# Nanobody design against a stress-response A/B barrel protein

The target is a stress-response A/B barrel domain-containing protein from Nautiliaceae.

Target sequence: MIKHVVIFKTQKNAPLNEFKKRIEDLKIYIKEIKSIEVGIDIRFDKNPSDFCVITKVENIKDLEIYATHPKHLEVIEFIKPYIKERCVVDYEK

Starting nanobody, numbered sequentially like the target: DVQLVESGGGLVQPGGSLRLSCAASESFLSKDFMAWYRQGPGEQRELVAVIDTRGFTNYADSVKGRFTISRDNAKNMVYLLMSNLRPEDTAVYYCNRVWYTPWGQGTQVTVSS

Predicted complex (target, then binder):
């Protein structure tokens, strides 16, 4: 199993709840997603990010299918005007 | 910053073929997912094809089997080979890095009798 974890900093006007709904709905369209979760920051520590996406897939091939999936890229088009920073880590679980 | 310039569009008959080109000003293409998008009259811009850093490709259902995305990293080029064109393929076609927000001017493809 692979965990794909992405952390985003956004512009202040980003509609984070709308991002959460559209990103989590990707599970409906992309069978390779074992689980997908969006977390919105609640603590506001020193230098916080705004939201994260945690996606679980079977293997590296399925990660590539997810990453290039047309439905996923539609969501990217929606969110990317609001994104200031994007950091990613992929690891085996 | 890197600039991407689309070319190769034109007027073509239904069933015809075109090859679109996307030239980069710097040799960075091997490190980025590259994609072709299109925007038809009165429509939202939609993904057409994507190629990742290892050459894995994916396509919108509407073009699967007819369009082929490819890259030539030595020439800093990304291509879209379009075959069996239909009137509904009429659009401005854009090339971009997946996470990059600025858009080029695009290249017009018109499929008409």
């Amino acid at each position: 199993m692979i965990k794909h974890v992405v952390i985003f900093k956004t512009q202040k006007n980003a509609p984070l709840n709308e991002f959460k709904k559209r990103i989590e709905d990707l599970k409906i369209y992309i069978k390779e997603i074992k689980s997908i979760e969006v977390g919105i920051d609640i603590r506001f520590d020193k230098n916080p990010s705004d939201f994260c996406v945690i996606t679980k897939v079977e293997n590296i091939k399925d990660l590539e299918i997810y990453a290039t999936h047309p439905k996923h890229l539609e969501v990217i088009e929606f969110i990317k005007p609001y994104i200031k920073e994007r950091c990613v880590v992929d690891y085996e679980k | 910053d890197v600039q991407l310039v689309e070319s190769g569009g034109g007027l073509v008959q239904p069933g015809g073929s075109l090859r679109l080109s996307c030239a980069a000003s710097e040799s960075f293409l091997s490190k980025d997912f590259m994609a072709w998008y299109r925007q038809g009259p009165g429509e939202q811009r939609e993904l057409v094809a994507v190629i990742d850093t290892r050459g894995f490709t994916n396509y919108a259902d509407s073009v699967k089997g007819r369009f082929t995305i490819s890259r030539d990293n030595a020439k800093n080029m990304v291509y879209l080979l379009m075959s069996n064109l239909r009137p509904e393929d009429t659009a401005v076609y854009y090339c971009n890095r997946v996470w990059y927000t600025p858009w080029g001017q695009g290249t017009q493809v018109t499929v008409s009798s």

All structures and binding effects described here are computational predictions, not laboratory measurements.

## 1. D52A

The binder's D52, in CDR2, lies close to the similarly charged target residue E64. With D52A, the design comes out ahead in the prediction and becomes the baseline. Alanine only grazes target E64 and T68, and binder R54 loses its salt bridge to E64. Relief from charge repulsion probably outweighs that loss.

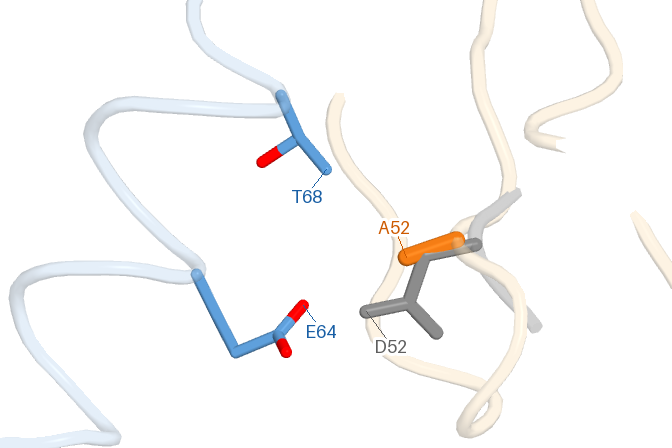
D52A beside target E64 and T68, with the old side chain gray, the new one orange and target residues blue. Dashes in these pictures mark polar contacts in a single prediction; the text counts only contacts that most of the models share.

## 2. R54L

R54L replaces a CDR2 arginine that now only brushes target E64. The modelled interaction gets weaker, and the baseline stays. Leucine packs against E64, but binder T101 loses its packing on target K80. Removing a positive charge near the glutamate may also cost something in this setting.

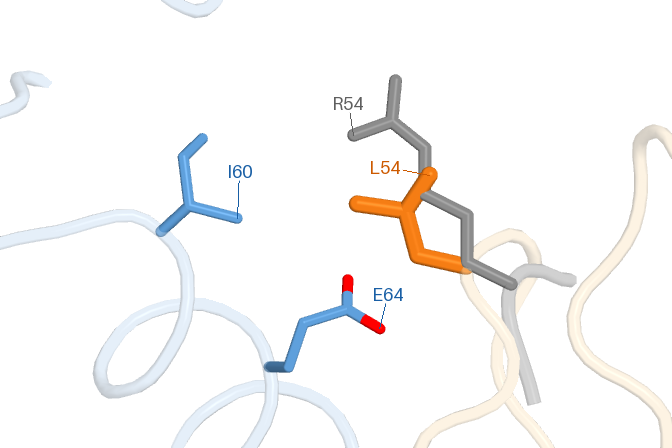
R54L with target I60 and E64.

## 3. V50Q and R97G

Binder V50 in CDR2 rests on target T68 and L73, while R97 in CDR3 scarcely reaches target K80. Together, V50Q and R97G come out far behind in the prediction, with no reliable placement of the binder. Glutamine may suit the partly hydrophobic patch poorly, or glycine may loosen CDR3.

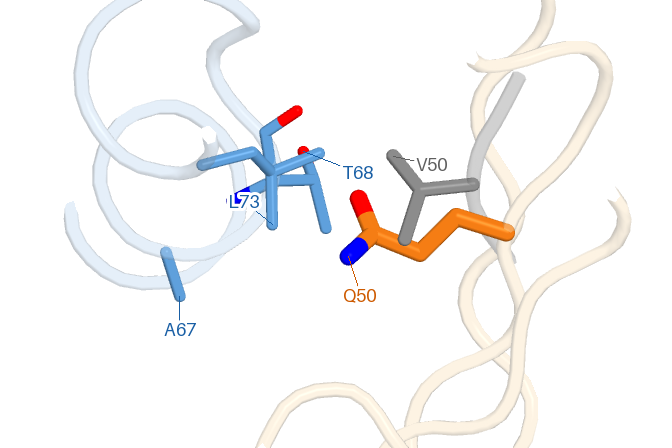
V50Q with target A67, T68 and L73.

## 4. F33Y and A52K

F33Y adds a hydroxyl to a CDR1 ring that lies against target A67 and T68, and A52K lengthens the residue skirting target E64 and T68. The modelled interaction gets much weaker, and the binding geometry is uncertain. Although lysine could complement E64, either larger side chain might crowd this region.

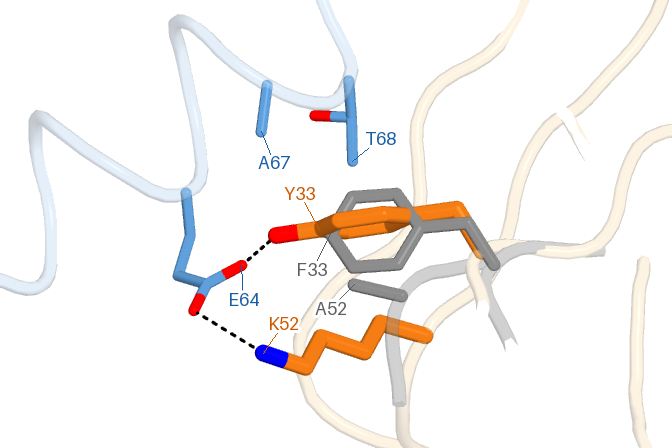
F33Y and A52K with target E64, A67 and T68.

## 5. R54H and W99K

R54H alters a marginal contact with target E64. W99K replaces the CDR3 tryptophan that packs against target F8, I76, I79, K80 and R86. The pair comes out far behind in the prediction and yields no dependable complex. Lysine seems ill suited to a hydrophobic site flanked by positive charges, though histidine may share the blame.

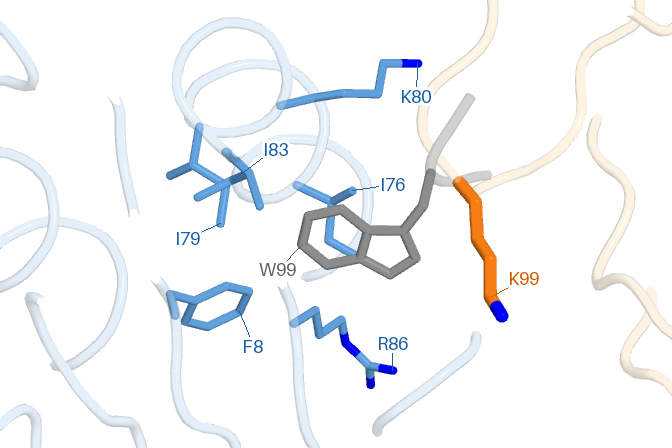
W99K with target F8, I76, I79, K80, I83 and R86.

## 6. V50P and R54N

This round combines V50P, at the valine covering target T68 and L73, with R54N, at the edge of target E64. The modelled interaction is much weaker, and no orientation is well supported. Proline could distort the strand leading into CDR2, but its effect cannot be separated from the asparagine's.

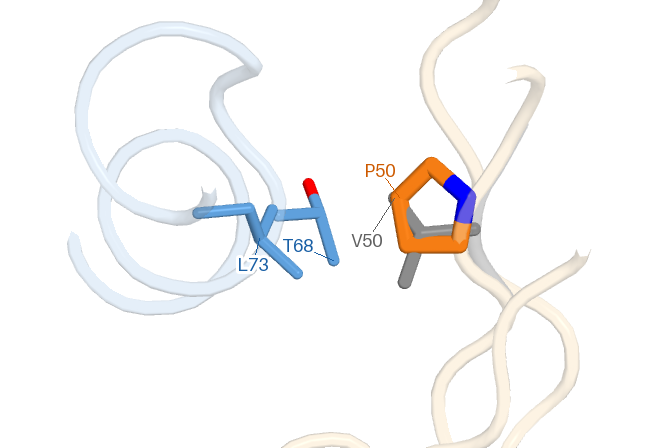
V50P with target T68 and L73.

## 7. V50I, R54Y and W99Y

V50I enlarges the side chain on target T68 and L73, R54Y puts a ring near target E64, and W99Y shrinks the ring on target F8, I76, I79, K80 and R86. In the prediction, the variant falls far behind, without a trustworthy arrangement. Two of these substitutions are conservative, so shape may matter as well as chemical class, but no single cause is established.

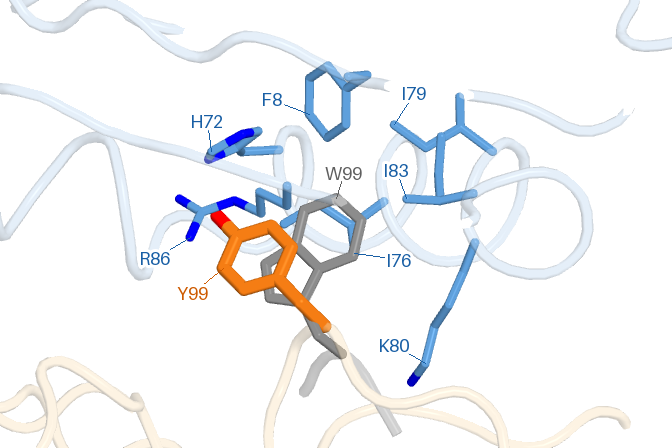
W99Y with target F8, H72, I76, I79, K80, I83 and R86.

## 8. F56V

Binder F56, in CDR2, spans target E64, I65 and T68. F56V makes the modelled interaction weaker. Valine keeps only E64, apparently too short to cover the same helical surface. Binder R54 gains packing on target I60 and E64, and binder N58 on target P70, but binder L47 leaves P70 and both W99 and T101 lose packing on target K80.

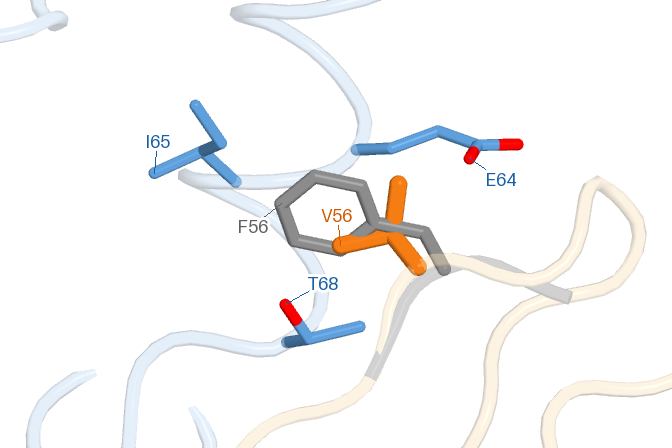
F56V with target E64, I65 and T68.

## 9. N58R

The CDR2 residue N58 packs against target T68 and forms a hydrogen bond with it. N58R comes out far behind in the prediction. With no credible docking there are no new contacts to interpret, though the longer side chain may be hard to accommodate on this particular baseline.

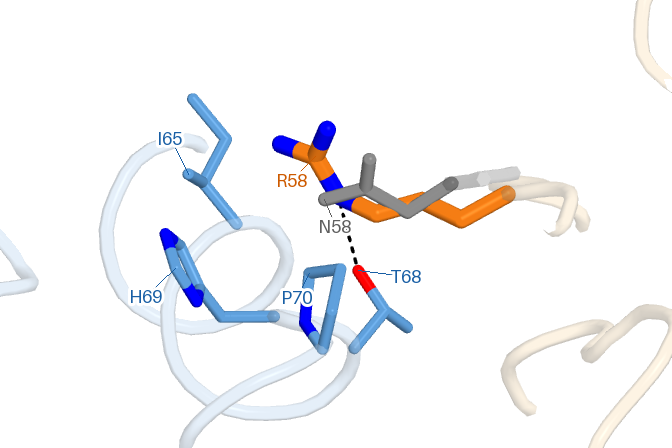
N58R with target I65, T68, H69 and P70.

## 10. A52N and T101S

A52N adds an amide near target E64 and T68, and T101S trims a CDR3 residue resting on target K80. The modelled interaction weakens. N52 forms a hydrogen bond to E64, binder R54 regains its salt bridge there, and binder N58 bonds to the T68 backbone, while S101 only skims target K80 and P81. The polar gains may not repay the cost of shedding water and losing packing.

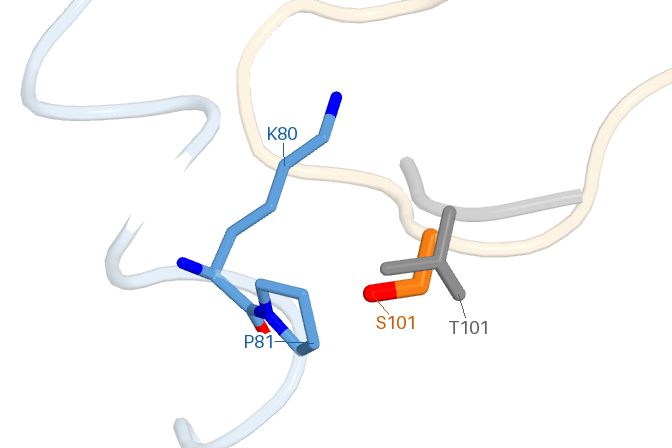
T101S with target K80 and P81.

## 11. N58R and Y100D

N58R again replaces the asparagine bonded to target T68, now with Y100D, at a CDR3 residue whose backbone bonds to target K80. The variant lands far behind in the prediction, its position on the target unresolved. Aspartate evidently does not rescue the arginine on this baseline.

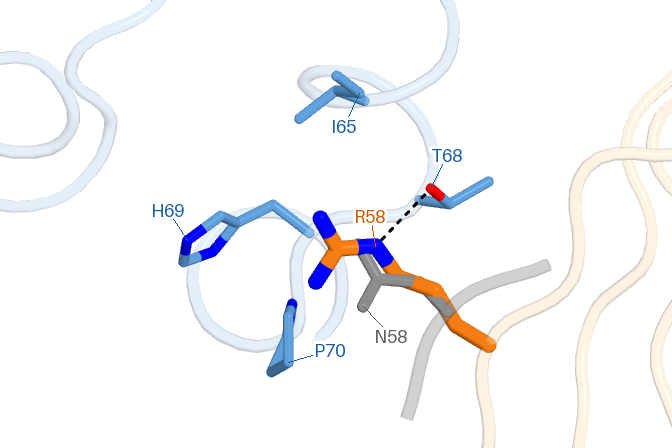
N58R with target I65, T68, H69 and P70.

## 12. A52S and F56I

A52S adds a hydroxyl near target E64 and T68, while F56I removes the ring lying across target E64, I65 and T68. The modelled interaction gets weaker. Serine bonds to E64, but isoleucine makes only glancing contact with E64 and T68, and binder T101 loses its packing on target K80. As with valine, lost aromatic coverage is a plausible cause.

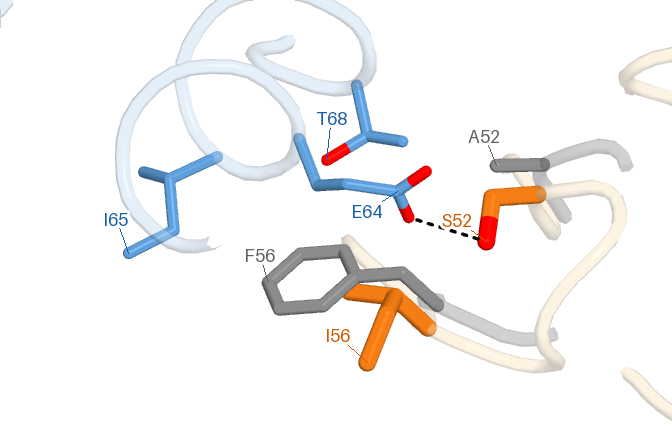
F56I and A52S with target E64, I65 and T68.

## 13. F33W, F56Q and W99F

Three aromatic residues change: F33W over target A67 and T68, F56Q over target E64, I65 and T68, and W99F over target F8, I76, I79, K80 and R86. The design comes out far behind in the prediction, and no convincing complex emerges. Added bulk at 33 or reduced packing at 56 or 99 could each contribute.

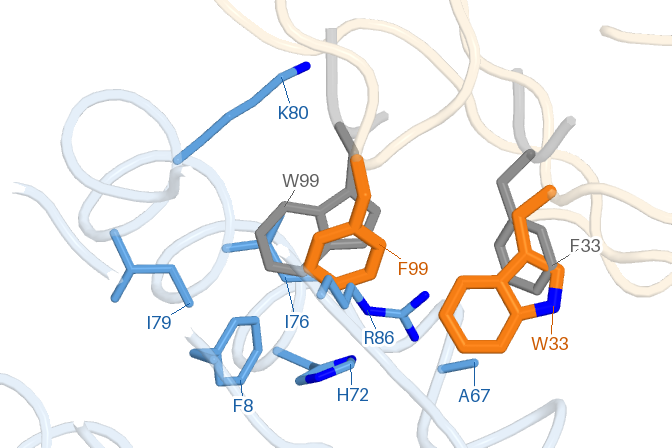
W99F and F33W with target F8, A67, H72, I76, I79, K80 and R86.

## 14. F28P and F33V

In CDR1, F28P changes a residue with no persistent target contact, and F33V shrinks the one on target A67 and T68. The modelled interaction gets stronger, and both substitutions enter the baseline.

P28 still makes no steady contact, and V33 just brushes A67. Binder A52 now packs on target E64, while R54 packs on target I60 and forms a backbone hydrogen bond to E64. Binder L47, V98 and T101 lose packing on target P70, I76 and K80, respectively. Valine may let CDR2 settle closer, or proline may stiffen CDR1.

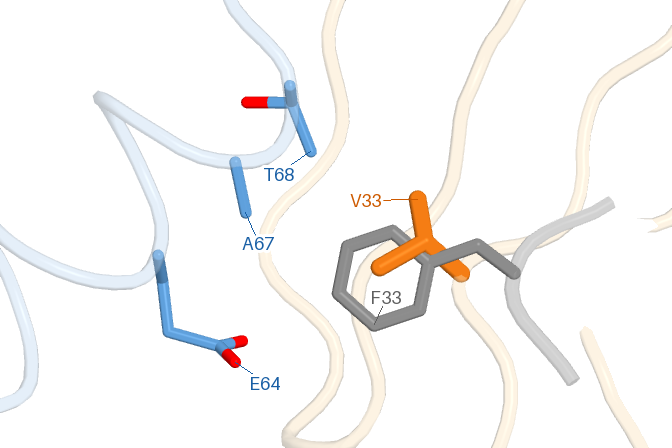
F33V with target E64, A67 and T68.

## 15. T57A, N58R and Y100D

T57A alters a CDR2 residue without steady target contact. It accompanies N58R, at the asparagine bonded to the backbone of target T68, and Y100D, at the backbone link to target K80. This combination comes out ahead in the prediction, and all three carry forward.

R58 forms hydrogen bonds to T68 and to the backbones of target I65 and T68, and packs on target T68, H69 and P70. A57 makes no steady contact, and D100 preserves the backbone bond. Binder T101 regains K80, while L47 loses target L73. The contrast with rounds 9 and 11 suggests that arginine needs T57A, the altered CDR1, or both.

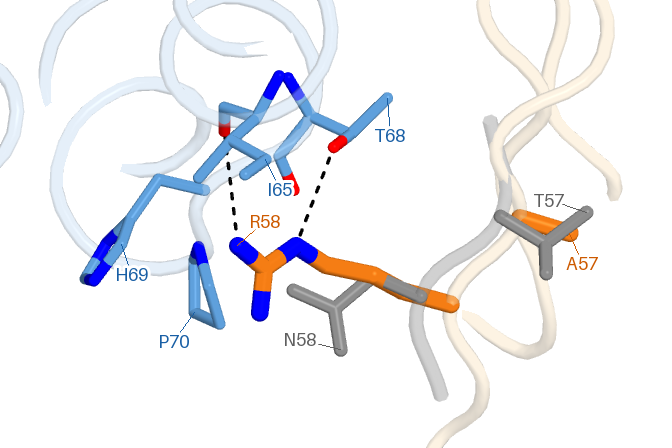
N58R and T57A with target I65, T68, H69 and P70.

## 16. I51P and R54K

I51P replaces a CDR2 residue that lightly touches target T68. R54K replaces the arginine packed on target I60 and E64, with a backbone bond to E64. The modelled interaction becomes much weaker, and the binder's placement is unreliable. Lysine retains the charge, so backbone disruption by proline is a reasonable but unproven explanation.

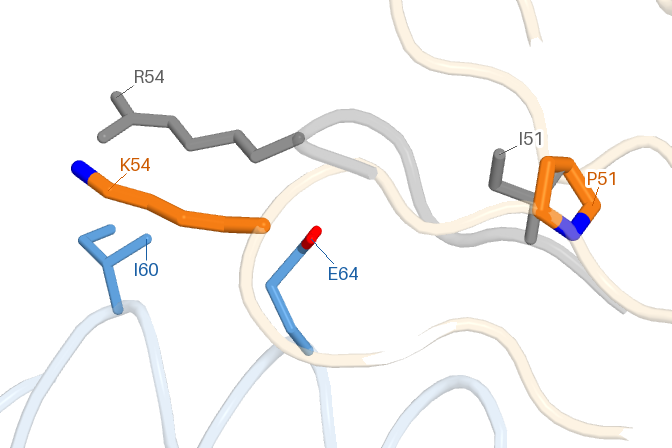
R54K and I51P, overlaid on the baseline's pose, with target I60 and E64.

## 17. T53P and R54L

T53P replaces a CDR2 threonine that bonds to target E64 through both backbone and side chain. R54L replaces the arginine contacting target I60 and E64. The pair comes out ahead in the prediction and forms the new baseline.

P53 hardly touches E64, and binder G55 loses its backbone bond there, while L54 keeps both packing and a backbone bond to E64. These contacts do not explain the gain. Proline may preorganize the loop, and since leucine fell behind in round 2, its value probably depends on its surroundings.

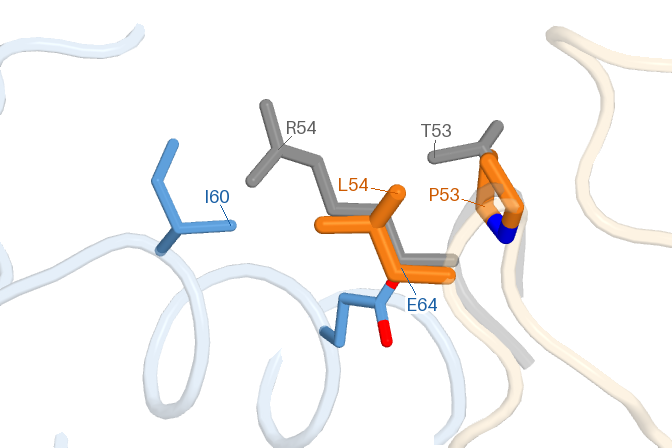
R54L and T53P with target I60 and E64.

## 18. G55R and D100N

G55R adds a charged side chain where CDR2 grazes target E64, and D100N neutralizes the residue whose backbone bonds to target K80. The modelled interaction is essentially unchanged, so the baseline stays. Both contacts persist, and binder L47 regains target L73. Neither side chain appears to contribute much directly.

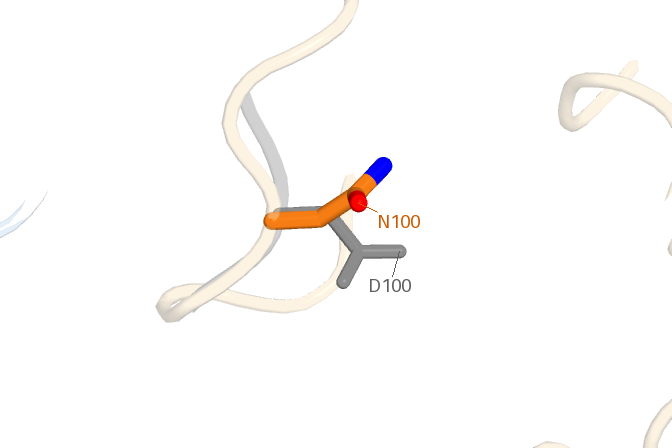
D100N, with no target residue close enough to be drawn.

## The final design and the target's preferences

The best design comes from round 17 and carries F28P, F33V, D52A, T53P, R54L, T57A, N58R and Y100D. It comes out far ahead of the start in the prediction, with a confidently modelled interface.

Final sequence: DVQLVESGGGLVQPGGSLRLSCAASESPLSKDVMAWYRQGPGEQRELVAVIAPLGFARYADSVKGRFTISRDNAKNMVYLLMSNLRPEDTAVYYCNRVWDTPWGQGTQVTVSS

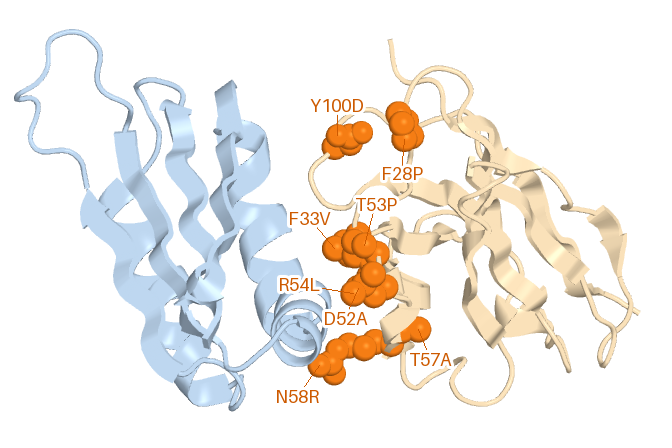
The final complex, with the target pale blue, the binder pale orange and side chains that differ from the start as orange spheres.

The predictions favor a binder that covers two neighbouring helical patches. On the patch from target E64 to L73, they favor valine at binder position 50, a small uncharged alanine at 52 and an aromatic ring at 56, with the backbones of 54 and 56 bonding to E64. Arginine at 58 and leucine at 54 are favored only alongside other substitutions, as are valine at 33 and prolines at 28 and 53.

On the second patch, binder V98 packs on target L73, W99 covers target F8, I76, I79, K80 and R86, and T101 rests on K80. The backbones of 98 and 100 also bond to K80, and the side chain at 100 seems flexible in identity.

The predictions disfavor a negative charge at 52 and smaller aliphatic residues at 56. Every variant altering V50, I51 or W99 falls far behind, although each carries other substitutions too, so these residues are best retained. Extra hydrogen bonds to target E64 do not reliably strengthen the modelled interaction.